A small binder for a spermine/spermidine acetyltransferase

An arginine on a loop of the target met a serine, an aspartate and a histidine from the starting binder, bringing hydrogen bonding, charge and packing together on a single residue. That target was the spermine/spermidine acetyltransferase from Oscillospiraceae, and its partner was an 87-residue minibinder. All structures and outcomes here came from computation, not from experiment.

The target sequence: MDREIALRPVDEHNRAQVLALRVEKSQQSFIETTARCLQEAAELALWRPLAVCAGETVVGFCMYGLWEKEGPGGRLWMDRLLIDQRYQGRGYGRAALRAVLRRMADEYPRHRHIYLSLYRDNTAATALYQSLGFVFTGERDHKGEFLMRIDRAKVLAL

The starting binder, and first running best: MAKKIKVTSVDFDSEEDLGIGVISLHDKNGNAMVLEKPKGKYRLSVVEPGLPSEPGDLEEFKKAFEKIKDHLPKETVEKVEKVLASV

A model of the two together, with the target as the first chain:
Amino acid sequence: MDREIALRPVDEHNRAQVLALRVEKSQQSFIETTARCLQEAAELALWRPLAVCAGETVVGFCMYGLWEKEGPGGRLWMDRLLIDQRYQGRGYGRAALRAVLRRMADEYPRHRHIYLSLYRDNTAATALYQSLGFVFTGERDHKGEFLMRIDRAKVLAL
Amino acid sequence: MAKKIKVTSVDFDSEEDLGIGVISLHDKNGNAMVLEKPKGKYRLSVVEPGLPSEPGDLEEFKKAFEKIKDHLPKETVEKVEKVLASV
């Protein structure tokens, strides 16, 4: 049973709350800051930055997009997911991931796969992604991160 | 904001060459003052969990930074001061 959350586009009204999100110092090597993510979205309109909200409280952030230059029809990326350190361990990460995957599947109905990348030693994220049906593809990105993917059919069955 | 924020830590992310950055001063309760400086102007907000953000006061931000800066790495202080000088 997932926690109740809403995904809201980042805008002038929630931008500061998104920028104030924090992760523990031990996690910072795995997670790019929301400031950098919002800069990327300002530079490339393909990115969809979203606040993860529990009621009126911004508890996390996620970002996804279709990178059209990656092969026929492009590749659909779940690029970022983070939950503020004060709200971790409460099921918000799983709820946000399910919600964003469903949003992506609905927005891009012709894409059979959703991709993400992560560092090999990020075992907590690996376990979460595998629990929803992500599998390693055997690929790495240009930074050496490992790629995982999930089938659209699996997302719709979640 | 009902109370003044008793700042205990700083997060900093910037492109040093351009003087563009985001500096946030945090207390232990999840409250923050967030200074964002894109492209030669700035936005300063006060954030409390579950509440809308409010415009912040730059002089209060600078005072809070001065109170904590002796606890920060010198490189961090230099980067923050470079951004503040451009505001």

The first mutant changed binder His26 to Tyr and Gly50 to Ile. His26 had rested against target Ala20 and that arginine, Arg22, while Gly50 had grazed target Glu56 and Thr57. Predicted binding strength seemed far lower than for the running best. No reliable complex emerged. Added bulk may have been the trouble, at either position.

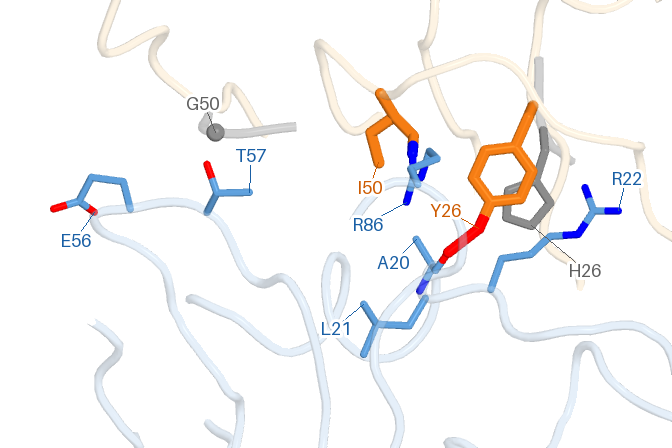
His26 to Tyr and Gly50 to Ile near target Ala20, Arg22, Glu56 and Thr57, with old side chains gray, new ones orange and target residues blue. Each close-up shows one of several predicted models, with close polar atoms joined by dashes; some don't hold up in repeat predictions, and the text doesn't count them.

Next came binder Ser9 to Glu, where the serine had hydrogen-bonded to target Arg22. As I read the prediction, this was a large loss for binding. The binder could not be placed with confidence. Glutamate offered a complementary charge, but was perhaps too long for the spot.

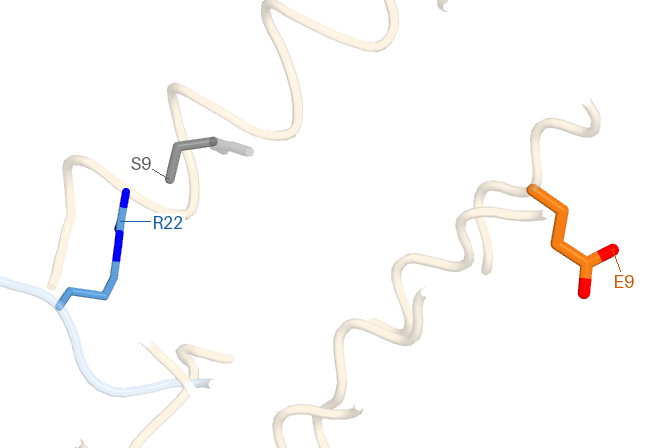
Ser9 to Glu, overlaid on the earlier pose beside target Arg22.

Binder Val47 to Leu came with Leu51 to Gln. Val47 had packed against target Ala16 and Gln17, and Leu51 had made a backbone hydrogen bond to Gln17. The computed binding outlook was likely negative. Leu47 kept the packing, but Gln51 lost the bond, and binder Val34 left target Leu19 and Ala20, suggesting a shift in how the binder sat.

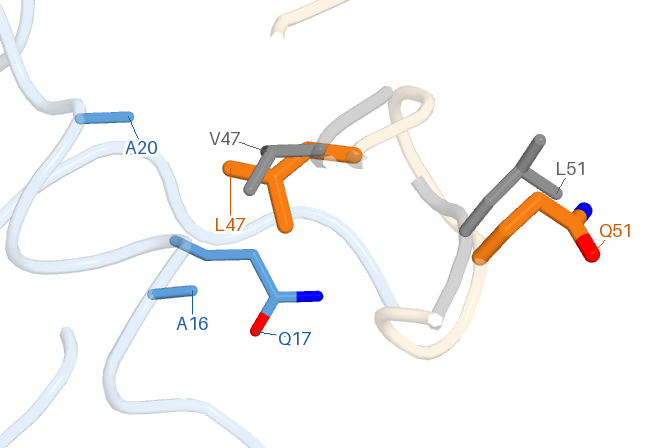
Val47 to Leu and Leu51 to Gln near target Ala16, Gln17 and Ala20.

On the binder's third strand, Val34 to Asn accompanied Glu36 to Lys. The valine had touched target Leu19 and Ala20; the glutamate had touched Leu19 and formed a salt bridge with target Arg15. Owing to this pair, the modelled complex weakened greatly. It had no dependable pose, and either charge repulsion or lost hydrophobic packing could have been responsible.

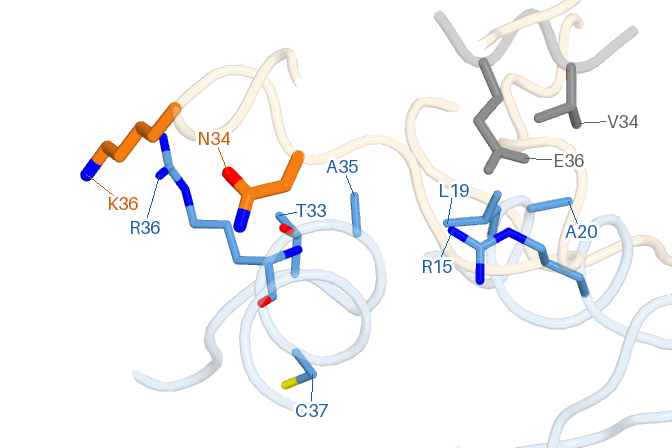
Val34 to Asn and Glu36 to Lys, overlaid on the earlier pose near target Arg15, Leu19 and Ala20.

Binder Ser53 to Asp altered a loop residue that had only brushed target His13, Ala16 and Gln17. With this replacement, the binder was predicted to bind more tightly, and it became the running best. Asp53 packed against target His13, Asn14 and Ala16 and made a backbone-to-backbone hydrogen bond with His13. It also hydrogen-bonded to Gln17 and to the backbone of Arg15, Ala16 and Gln17. It probably capped the start of that target helix, where exposed amide groups welcome a negative charge.

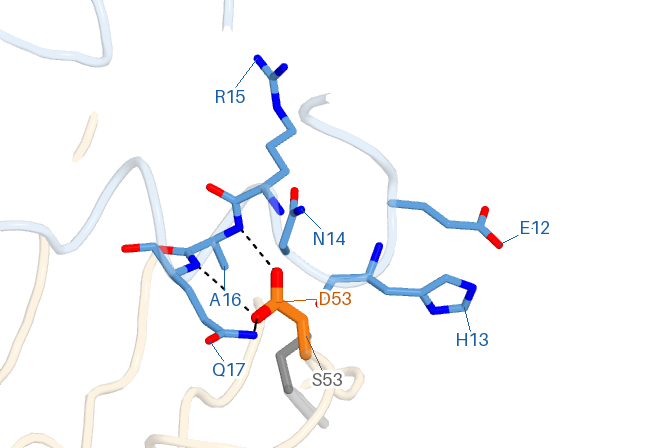
Ser53 to Asp beside target Glu12 through Gln17.

Binder Arg43 to Glu reversed a positive charge that had sat close to target Arg15. By the model's reckoning, this mutant was a far weaker binder than the running best. No trustworthy arrangement was found, so contacts could not explain why removing an apparent repulsion hurt.

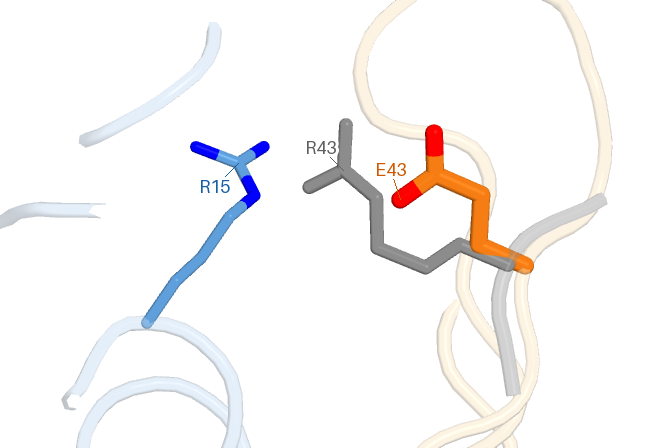
Arg43 to Glu, overlaid on the earlier pose beside target Arg15.

Binder Asp11 to Asn and Glu36 to Lys replaced the salt-bridge partners of target Arg22 and Arg15, respectively. Computed binding strength seemed much lower than for the running best. The pose was uncertain. The arginines plausibly needed acidic partners, though neither replacement was tested alone.

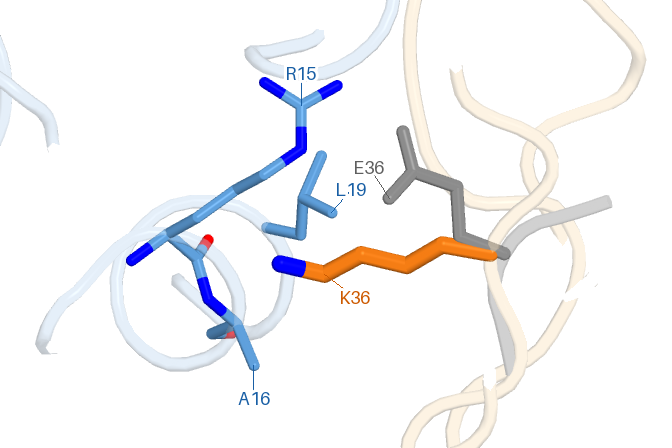
Glu36 to Lys, overlaid on the earlier pose near target Arg15, Ala16 and Leu19.

Binder Pro38 to Val, on the third strand, and His71 to Lys, in a helix, changed residues with no lasting target contact. The way I saw it, the pair was a predicted gain for binding, and both were carried forward. Val38 just reached target Gln39 and Lys71 made no steady contact, leaving the gain unexplained.

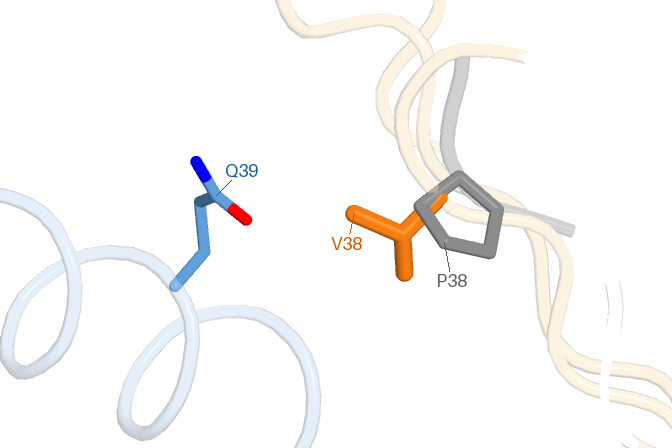
Pro38 to Val beside target Gln39.

Binder Lys39 to Leu came with Arg43 to Ile. Lys39 had grazed target Gln39, and in the running best Arg43 hydrogen-bonded to the backbone of target Glu12. The predicted outlook for binding was strongly negative. Neither new residue held a contact, binder Val34 lost target Leu19, and binder Asp53 lost its bond to the backbone of target Gln17. Both mutants lacking Arg43 had now fared badly, hinting that its long, positively charged side chain was useful.

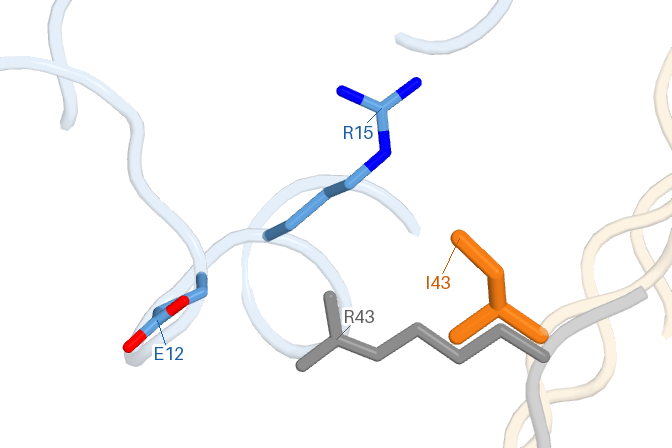
Arg43 to Ile near target Glu12 and Arg15.

Binder Ser24 to Asn was paired with Pro49 to Ala. The serine had lightly touched target Leu19 and Ala20, and the proline target Thr57, Arg86 and Tyr87. With these replacements, the modelled complex weakened sharply. Asn24 gained a hydrogen bond to the Leu19 backbone, and Ala49 no longer reached Arg86, which hardly accounted for so large a drop.

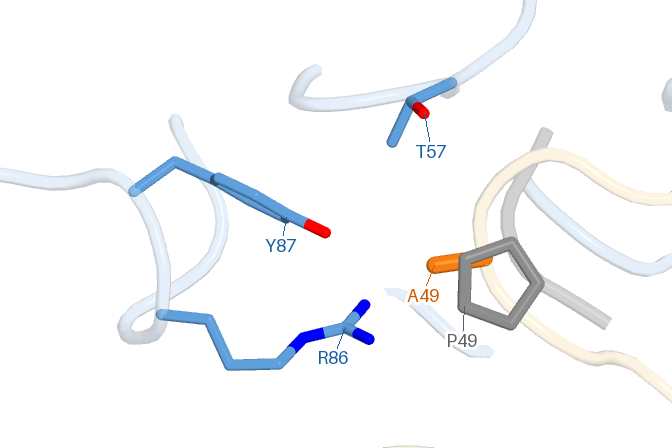
Pro49 to Ala near target Thr57, Arg86 and Tyr87.

Then came binder Gly30 to Gln and Val47 to Gln. Gly30 had skimmed target Arg86, while Val47 lay against target Ala16 and Gln17. Once these were in place, the binder was expected to bind far more loosely. It found no convincing position. A longer polar residue may have suited the valine's patch poorly, or the glycine may have mattered to the fold.

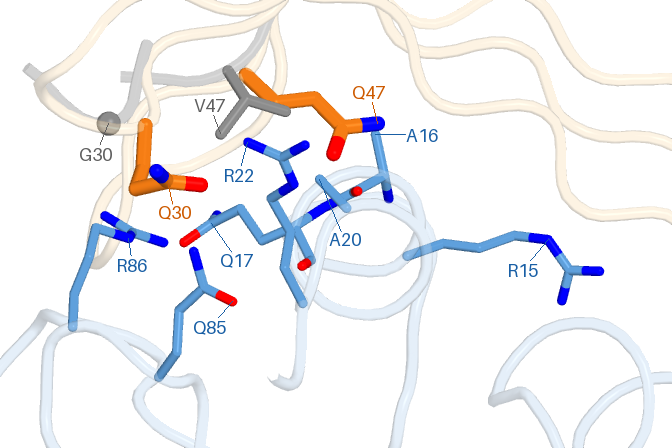
Gly30 to Gln and Val47 to Gln, overlaid on the earlier pose near target Ala16, Gln17 and Arg86.

In the binder's loops, Val7 to Phe accompanied Leu18 to Ser. Val7 had made no steady contact, whereas Leu18 had leaned on target Arg36 and Gln39. The model reckoned this mutant a stronger binder than the running best, so it took over. Ser18 sat against target Ala35 and Arg36, and Phe7 held no contact. Binder Glu36 gained packing against target Arg15, while binder Glu15 lost a salt bridge to target Arg36. The smaller serine may have let the loop settle better, though the two replacements were not tested separately.

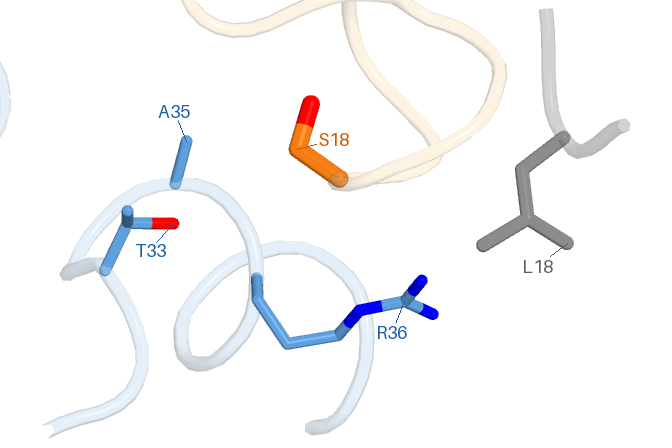
Leu18 to Ser near target Thr33, Ala35 and Arg36, with the old binder overlaid on the new pose.

Binder Val47 to Met changed only the residue lying against target Ala16 and Gln17. Predicted binding strength seemed far below that of the running best. No reliable pose resulted. Together with the leucine and glutamine mutants, this suggested that the position preferred a compact, beta-branched side chain, which also suits a strand.

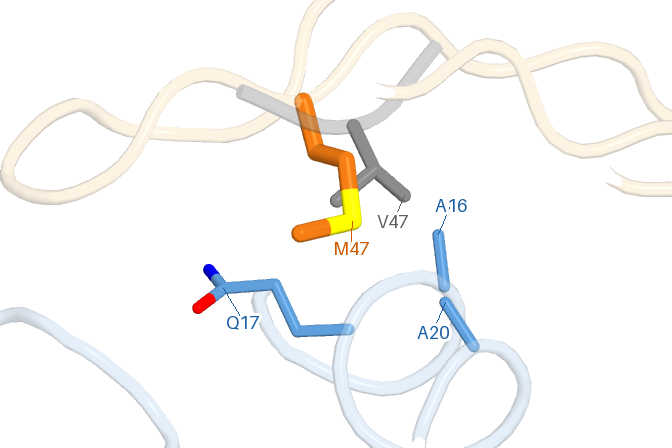
Val47 to Met near target Ala16, Gln17 and Ala20.

Binder Gly19 to His added a side chain where the loop had barely met target Gln39. To my eye, the prediction showed a loss for binding. His19 reached target Glu43, but binder Ser18 came away from target Ala35, so the new contact may have cost the loop its fit.

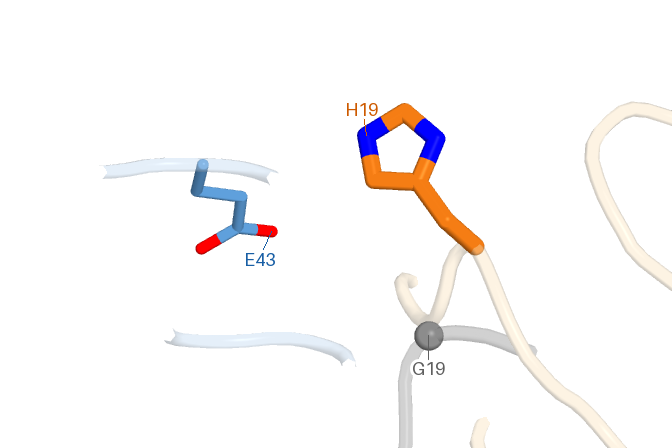
Gly19 to His beside target Glu43, with the old binder overlaid on the new pose.

Binder Ser18 to Leu and Asp53 to Ser restored two starting residues. Ser18 had touched target Ala35 and Arg36, and Asp53 had engaged target His13 through Gln17. The computed binding outlook was very negative. Ser53 lost the hydrogen bonds and Leu18 moved to target Gln39. Binder Glu15 regained its salt bridge, apparently too little to compensate.

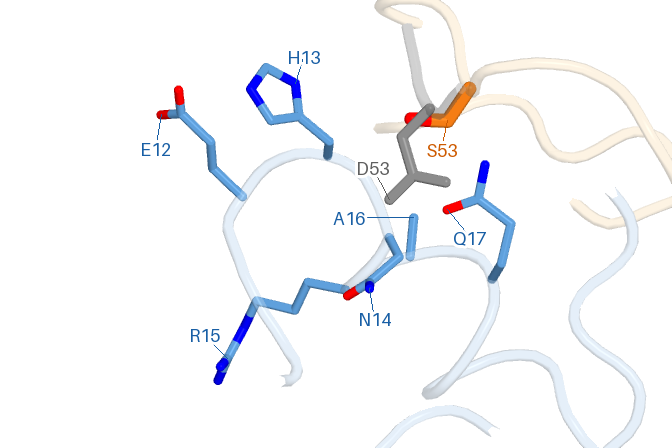
Asp53 to Ser in the double mutant, beside target Glu12 through Gln17.

Binder Ser9 to Arg was combined with Pro49 to Ile. Ser9 had hydrogen-bonded to target Arg22, and Pro49 had grazed target Thr57 and Tyr87. Owing to this pair, the modelled complex weakened greatly. Arg9 scarcely reached Arg22, binder His26 lost its packing there, and Ile49 made only glancing contacts. As with glutamate, a long side chain at position 9 may have fitted poorly, though losing the proline could also have mattered.

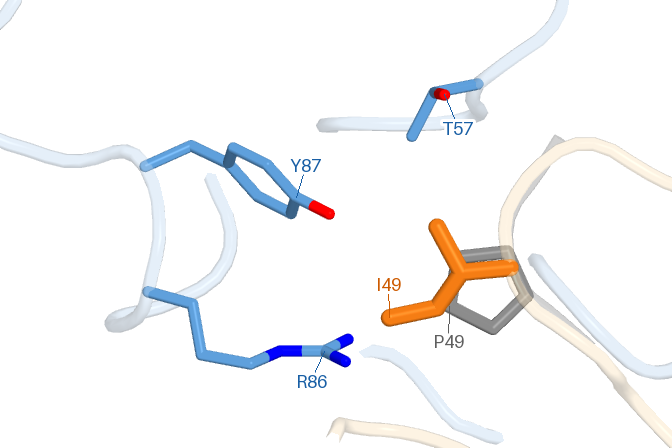
Pro49 to Ile near target Thr57, Arg86 and Tyr87.

Binder Asp53 to Ser was then made alone, where the aspartate had packed and hydrogen-bonded along target His13 through Gln17. Once this replacement was made, the binder was predicted to bind more loosely. Ser53 only brushed target His13, Ala16 and Gln17, supporting the capping idea. The drop was smaller than when Leu18 was restored as well, suggesting that binder Ser18 also contributed.

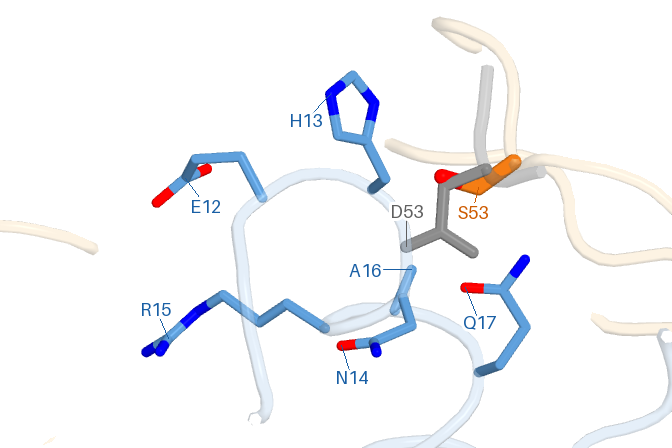
Asp53 to Ser alone, beside target Glu12 through Gln17.

The overall best carried Val7 to Phe, Leu18 to Ser, Pro38 to Val, Ser53 to Asp and His71 to Lys. It had a confidently modelled interface and was predicted to bind far better than the start.

Its sequence: MAKKIKFTSVDFDSEEDSGIGVISLHDKNGNAMVLEKVKGKYRLSVVEPGLPDEPGDLEEFKKAFEKIKDKLPKETVEKVEKVLASV

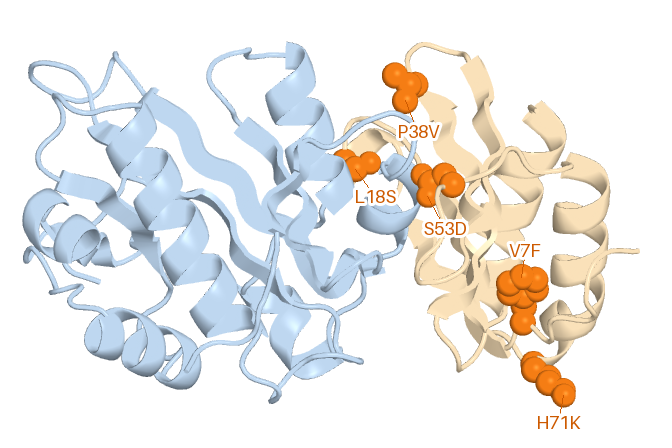
The final complex, with the target pale blue, the binder pale orange and side chains that differ from the start as orange spheres.

The predictions favored an aspartate at binder position 53 to meet the start of the target helix, and probably a small residue at 18. They favored keeping binder Ser9, Asp11 and His26 around target Arg22, binder Glu36 and Arg43 near target Arg15, and a compact valine at 47. Binder Val22 and Val34 covered target Leu19, and binder Asp13 hydrogen-bonded to target Thr33. The predictions discouraged longer side chains at binder positions 9 and 47, bulk at 19, replacing Arg43 and, from paired replacements only, a positive charge at 36 or the loss of Pro49.